A binder for this site on the Listeria DUF4352 domain-containing protein has few large side chains to take hold of. Much of the surface is alanine and glycine, which offer little beyond methyl groups and backbone, and several acidic residues lie among them. The chemical problem is to gain enough contact on such a surface to pay for displacing its water.

The target sequence is: MKKKMAMILSACTLVAGLTACGNTADTSDKTNDAKVEQKQEKNEVGKTVETSDLNLQVKSVTSGYAESKDKSKQMLIVEMNIKNTSKQESGAGAADFRVKADNGKTYEVYGMEAKNFGAAIPAGKSLVGKGYYEIPKDTKSVTFYYAPAGDIKGQWTLTVPAK

The starting minibinder, of 77 residues, is: MDLRRHYEDILSRVRRILRYAWQVGLPLEIDGEEYVFNVWFDKEEDVYIAAIVPVGEKEARVARGKTAEDALRALAA

Backbone model:
Amino acid sequence: MKKKMAMILSACTLVAGLTACGNTADTSDKTNDAKVEQKQEKNEVGKTVETSDLNLQVKSVTSGYAESKDKSKQMLIVEMNIKNTSKQESGAGAADFRVKADNGKTYEVYGMEAKNFGAAIPAGKSLVGKGYYEIPKDTKSVTFYYAPAGDIKGQWTLTVPAK
Amino acid sequence: MDLRRHYEDILSRVRRILRYAWQVGLPLEIDGEEYVFNVWFDKEEDVYIAAIVPVGEKEARVARGKTAEDALRALAA
Repeated sequence: MKKKMAMILSACTLVAGLTACGNTADTSDKTNDAKVEQKQEKNEVGKTVETSDLNLQVKSVTSGYAESKDKSKQMLIVEMNIKNTSKQESGAGAADFRVKADNGKTYEVYGMEAKNFGAAIPAGKSLVGKGYYEIPKDTKSVTFYYAPAGDIKGQWTLTVPAK
Repeated sequence: MDLRRHYEDILSRVRRILRYAWQVGLPLEIDGEEYVFNVWFDKEEDVYIAAIVPVGEKEARVARGKTAEDALRALAA
């Protein structure tokens, strides 16, 4: 079975180029090398979820400043590549997804962000776009859900980058 | 900016996208200025919210409605 061997063979684990992303932090971000690697193993950036009409990939996760001026919040920015694999028009938008933070609360899209994606996707075509979600600043991990009609059709465990 | 002149085009595009998604994000250029038109359903307030945001600005002109069309109409008024 390749699944386990792929994880092991990726050896990436081992290295973790190590902390190439988010390595600006020098201490706290590396305080737990095991946690960093554990978070890396639970960080599903790059994972593609397949549904009946869309293949949805999280391409990257970054963090920014919250729009609400609430100093306890940060902006989680999730970039996605979404391919319509059907023969009919489909679509996706940032509000189709939700973020469950490690405090147990679920956060909806920050809908006032002009850069939120939301478009039709012609048959066989792809859309690259970003969704913006305000979450507590101290959040370290989230579950990102694709649930356009309320039912969860896919999910990713994502590490929140420092900064 | 005069959203009324763009109303039918925006509405048509909004209706098409909302058949598949809860969020519309439409880049617009109106009178040489760049904007993004957003509309989404806000589950906490149980209403549609429509916003037009100048590119690079974080403040938006906003309206609400029972439907996406109502929100757009209120925004364009």

All the structures and binding effects here come from computation, and none has been measured. Each variant carries one mutation in the binder and is compared with the baseline, the best design up to that point.

W22S replaces a loop tryptophan that lies against target A95 and P148, hydrogen bonds to the P148 backbone, and uses its own backbone to bond to target D96. The model reports greatly improved binding to the target. The pose shifts, and serine gives up P148 while keeping the A95 contact and the backbone bond and adding a side-chain hydrogen bond to D96. A small hydroxyl probably suits this acidic neighbor, and removing the indole may let the loop settle better. W22S enters the baseline.

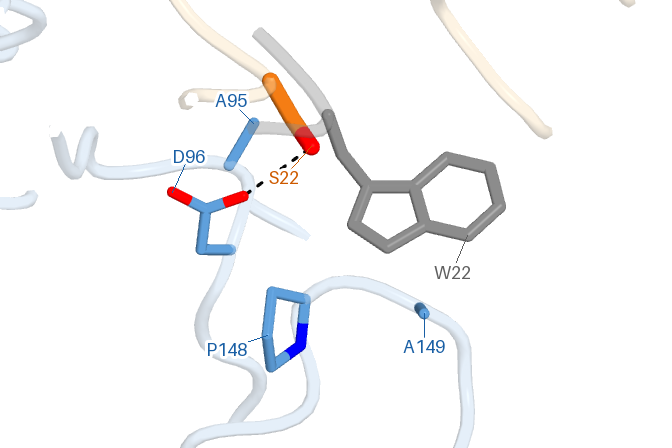
W22S with target A95, D96, P148 and A149, showing the old side chain in gray, the new one in orange and target residues in blue. The close-ups each come from a single predicted structure, whose polar contacts are dashed; the text follows the consensus of the predictions, so the two can differ.

I17Q puts an amide in the first helix, where isoleucine rests on target A119. Predicted affinity decreases sharply relative to the baseline. The model cannot place the variant reliably, so there are no new contacts to read, but a flexible polar chain is plausibly a poor substitute for a compact hydrocarbon against an alanine methyl.

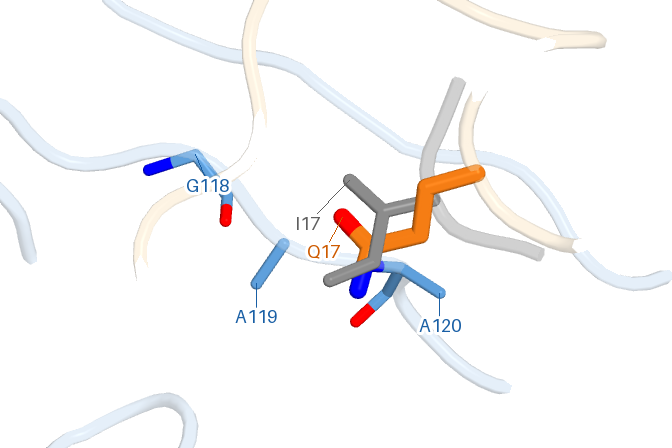
I17Q laid onto the baseline pose, beside target G118, A119 and A120.

S22I changes the serine that touches target A95 and hydrogen bonds to D96. This variant's affinity is expected to sink far below the baseline. No dependable binding mode emerges. Isoleucine has no hydroxyl for D96, and since the larger tryptophan did dock, I suspect that branching close to the backbone matters more here than total size.

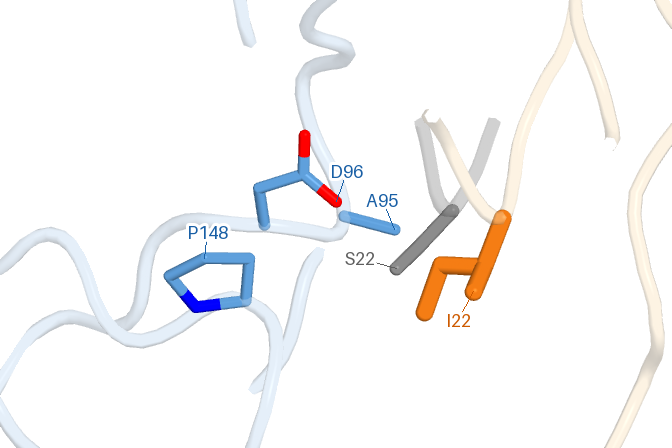
S22I with target A95, D96 and P148.

Y20Q removes a tyrosine in the first helix that lies across target E89, S90 and G91 and hydrogen bonds to E89. The modelled grip on the target loosens greatly, and the binder's placement becomes uncertain. Glutamine can donate a hydrogen bond too, so the likely loss is the broad, flat ring that covers this stretch.

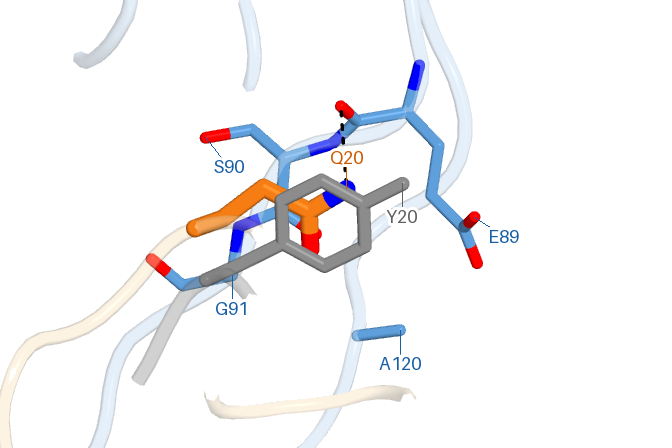
Y20Q with target E89, S90, G91 and A120.

Q23E puts a charge on a loop residue that sits against target G93, A95 and N116. The calculations indicate that it is roughly neutral toward complex formation, and the baseline keeps glutamine. Glutamate only grazes those residues and their neighbors, which suggests that close packing by this amide is not essential.

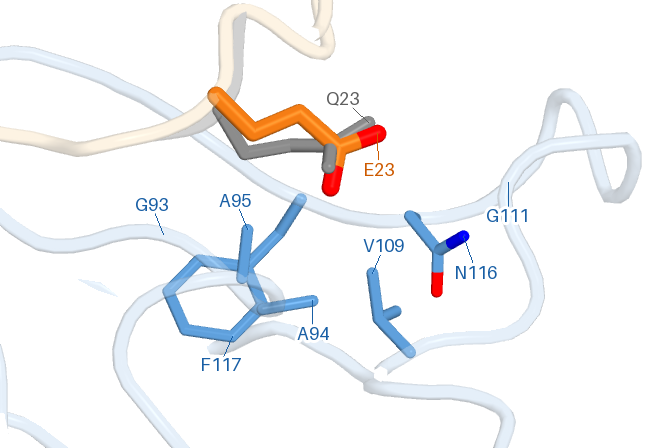
Q23E among target G93, A94, A95, V109, G111, N116 and F117.

A60L enlarges a loop alanine that has no consistent contact with the target. The model's output is improved binding. Leucine reaches target M112, which binder W40 and V62 already touch in the starting design, and binder N38 gains a hydrogen bond to the backbone of target A114. More hydrophobic cover for the methionine is a reasonable explanation, though the new bond may contribute. A60L joins W22S in the baseline.

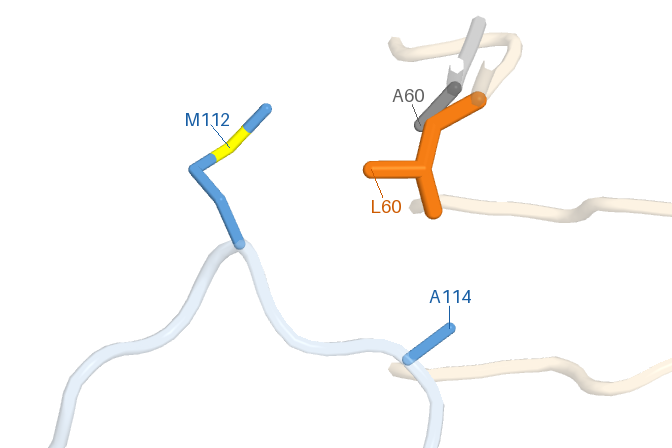
A60L with target M112 and A114.

I17W swaps the isoleucine on target A119 for the largest side chain available. Computed affinity falls steeply relative to the baseline. The model finds no convincing arrangement of the complex, presumably because an indole does not fit between the helix and the target strand.

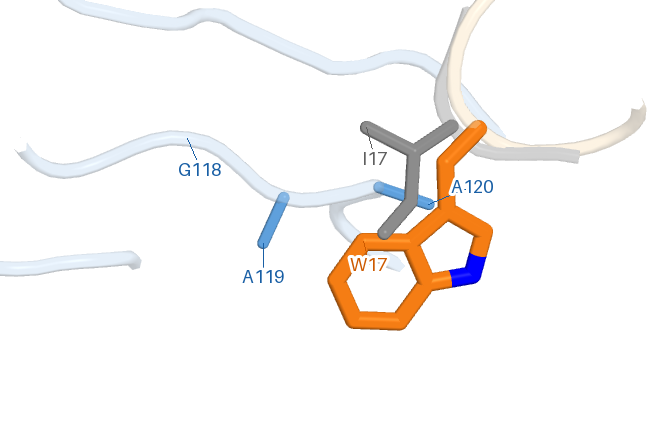
I17W with target G118, A119 and A120.

I17N puts a short amide in place of that same isoleucine against target A119. The variant's affinity is predicted to drop below the baseline. Asparagine keeps the A119 contact and hydrogen bonds to the backbone of target A120. Nearby, binder Y20 and A21 pick up target A120 and G118 respectively, while binder Q23 leaves target G93. The new bond may only partly repay the cost of burying a polar group where isoleucine fitted.

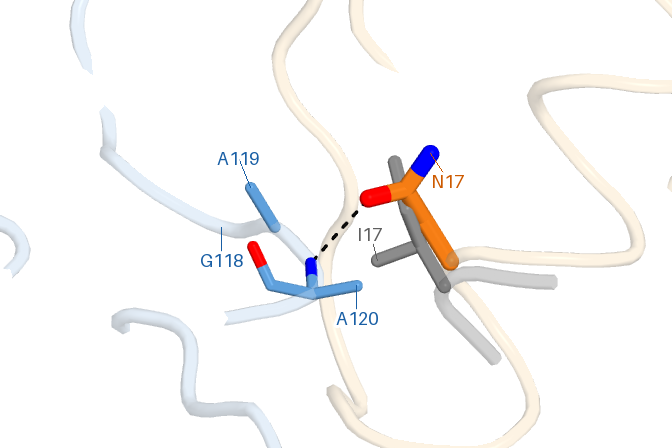
I17N with target G118, A119 and A120.

Y20Q comes up again, now alongside L60, removing the ring over target E89, S90 and G91 and its hydrogen bond to E89. The predicted grip slackens greatly. Glutamine merely brushes target E89, S90 and P148, and binder N38 loses a hydrogen bond to the backbone of target N116. The extra packing at target M112 apparently cannot stand in for the tyrosine.

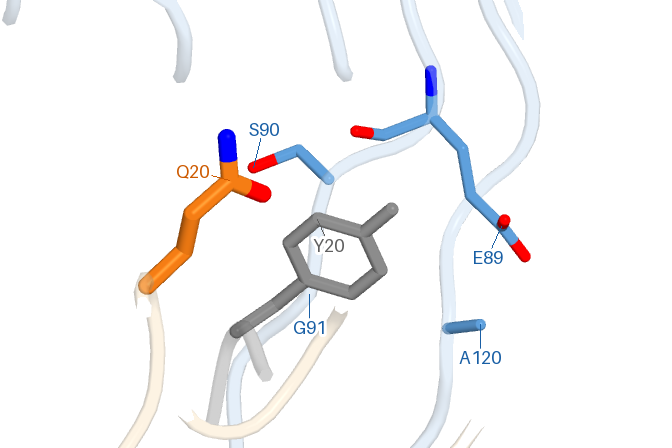
Y20Q beside target E89, S90, G91 and A120.

I17M exchanges the isoleucine on target A119 for an unbranched hydrophobic residue of similar volume. The calculations indicate that this strongly disfavors complex formation. Methionine still touches A119, but binder Q23 comes away from target G93 and A95. Since glutamine, tryptophan and asparagine also fall short, I infer that the position depends on isoleucine's compact, branched shape as well as its nonpolar character.

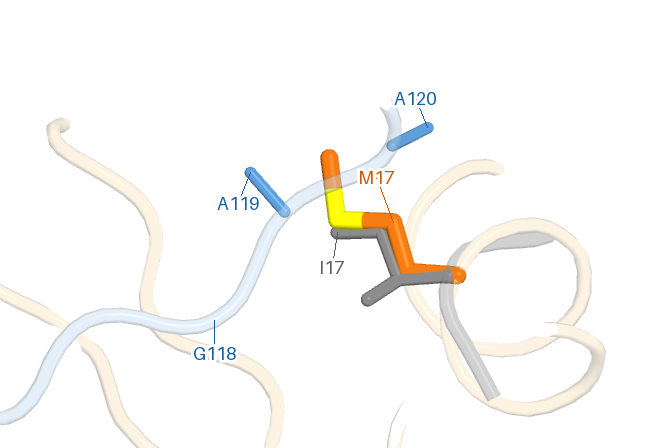
I17M with target G118, A119 and A120.

S22P replaces the serine that contacts target A95 and bonds to D96 through both backbone and side chain. The model reports severely impaired binding and offers no trustworthy pose. Proline has neither a backbone NH nor a hydroxyl, and it restricts the loop's geometry, so it probably undoes both ways of engaging D96.

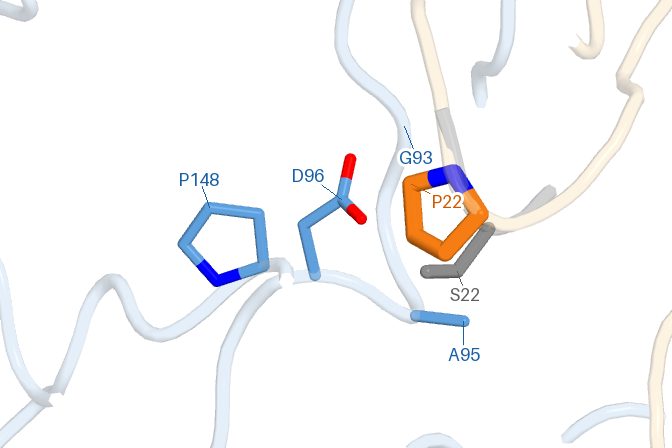
S22P laid onto the baseline pose, with target G93, A95, D96 and P148.

A21Y puts an aromatic ring on the loop alanine that meets target A92. Predicted affinity is much lower than the baseline's, and the docking is unresolved. Two alanines in contact imply closely spaced backbones, likely leaving no room for tyrosine.

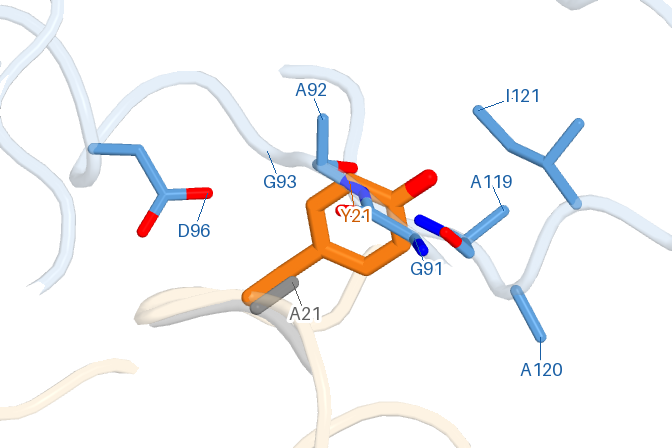
A21Y laid onto the baseline pose, with target G91 to G93, D96 and A119 to I121.

V24Y changes a valine in the first strand that only skims target G118. This variant's affinity is expected to fall far below the baseline. Tyrosine also just skims G118, while binder I17 gains target A120 and binder Q23 loses target G93. These small changes do not explain so large an effect, though the ring may disturb the binder's own packing.

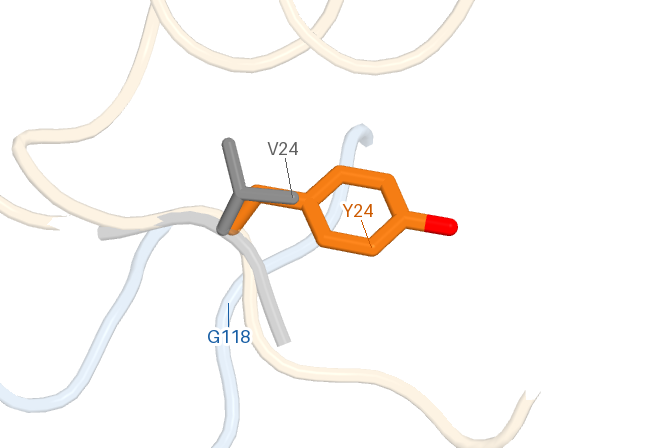
V24Y with target G118.

A21N gives the alanine against target A92 a modestly larger, polar side chain. The computed grip on the target weakens greatly, with no well-defined complex to inspect. Taken with tyrosine, this suggests a space too tight for much more than a methyl group.

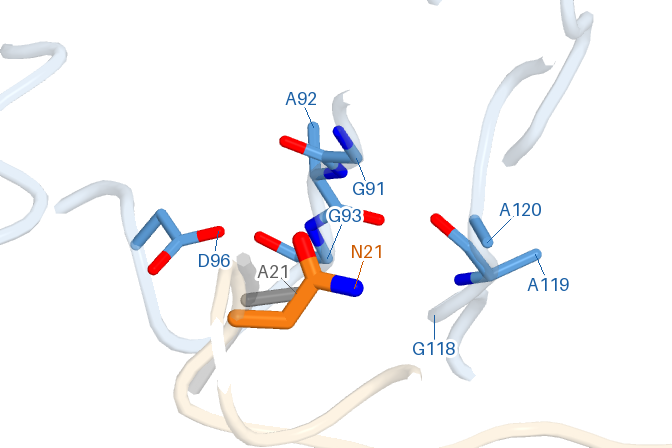
A21N laid onto the baseline pose, with target G91 to G93, D96 and G118 to A120.

D46N removes a charge from the third strand, at a position with no lasting target contact. The calculations show essentially no effect on complex formation, and the baseline keeps aspartate. Asparagine does not engage the target either, as one would expect of a position outside the interface.

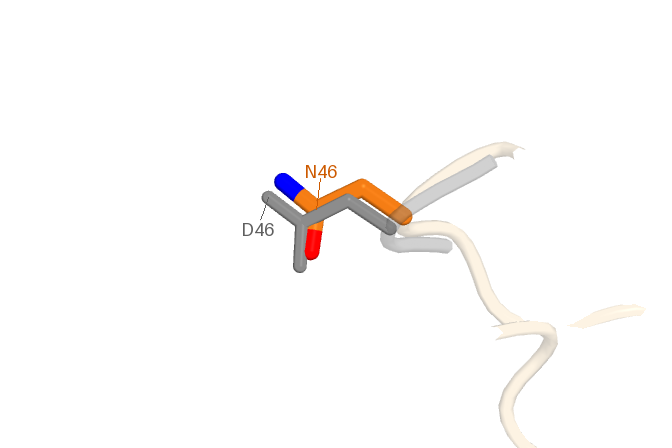
D46N, with no target residue near enough to be drawn.

A21P puts proline where alanine touches target A92. The model's output is much poorer binding, without a reliable placement. The ring adds bulk and constrains the backbone, and either could spoil the close approach that alanine seems to allow.

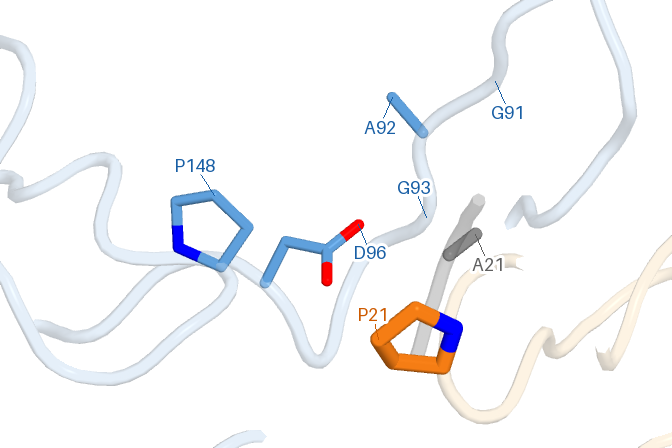
A21P laid onto the baseline pose, with target G91 to G93, D96 and P148.

L26N replaces a first-strand leucine that makes only glancing contact with target G118. Modelled affinity decreases sharply relative to the baseline. Asparagine hydrogen bonds to the G118 backbone, but binder Q23 loses target G93. Leucine may support the binder's fold here, or the amide may interfere with the backbone bond between binder G25 and target G118. The contacts do not settle the matter.

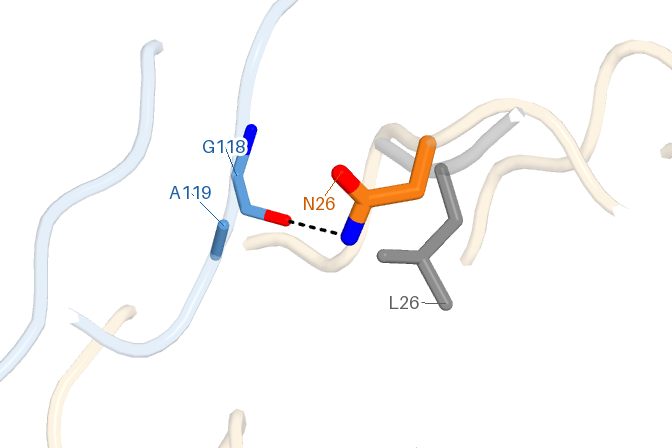
L26N with target G118 and A119.

R16V removes a first-helix arginine that lies against target E89 and forms a salt bridge with it. The variant's affinity is predicted to stay about level with the baseline, which keeps arginine. Valine scarcely reaches target E89 and A120. The salt bridge seems to be worth little overall, as is common when water competes for both charges.

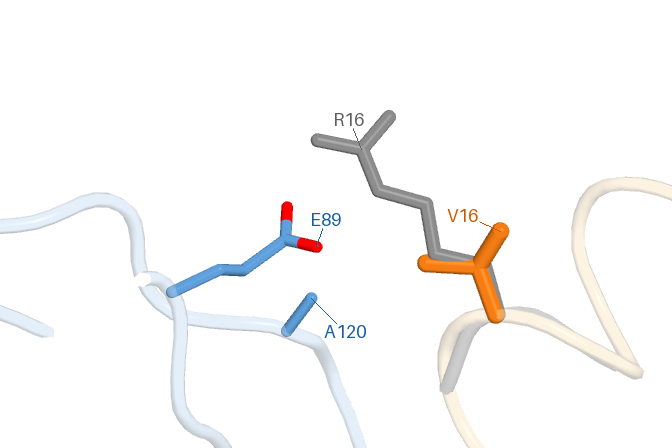
R16V with target E89 and A120.

F37L trims a phenylalanine in the second strand that makes no persistent contact with the target. The predicted grip tightens, and F37L enters the baseline. Leucine makes no steady contact either, and target A114 loses both its packing with binder V36 and its backbone hydrogen bond with binder N38. The contacts therefore do not account for the gain, and repacking within the binder is only a guess.

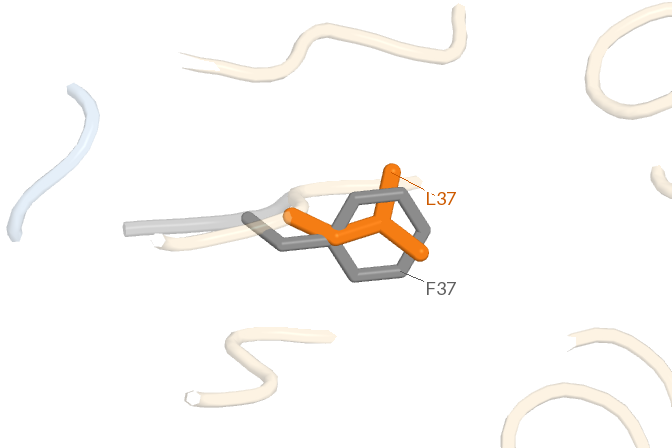
F37L, with no target residue near enough to be drawn.

The best design overall carries W22S, F37L and A60L. It is predicted to bind far better than the start, and its interface is modelled with confidence.

Its sequence is: MDLRRHYEDILSRVRRILRYASQVGLPLEIDGEEYVLNVWFDKEEDVYIAAIVPVGEKELRVARGKTAEDALRALAA

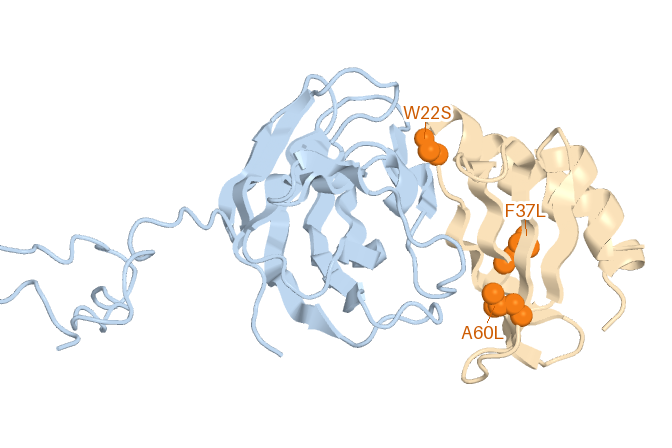
The whole final complex, with the target in pale blue, the binder in pale orange and the side chains changed by W22S, F37L and A60L as orange spheres.

The predictions favor a binder that fits closely against this target's small residues, mainly through positions 17 to 25. They favor a compact, branched isoleucine at 17 on target A119, a tyrosine at 20 spread over target E89 to G91, an alanine at 21 against target A92, and a serine at 22 that bonds to target D96 through both backbone and hydroxyl. Binder Q23 covers target G93, A95 and N116, although glutamate does about as well, and binder G25 pairs backbone to backbone with target G118.

They also favor hydrophobic cover for target M112, where binder L60 joins W40 and V62, and leucine over phenylalanine at binder position 37, for reasons that remain unclear. In the final model binder N38 bonds to the backbone of target N116, and binder K43 forms a salt bridge with target E108 while lying near the like-charged R98, but neither binder position is tested by mutation. The charges at binder positions 16 and 46 appear dispensable.

What the predictions disfavor in the binder is a polar, oversized or unbranched replacement at 17, loss of the ring at 20, a larger residue at 21, and tryptophan, isoleucine or proline at 22. Tyrosine at 24 and asparagine at 26 are also costly, even though the original residues hardly reach the target. An added hydrogen bond is not enough to justify a mutation: asparagine makes one at both 17 and 26, and each time predicted binding is better with the original hydrophobic residue.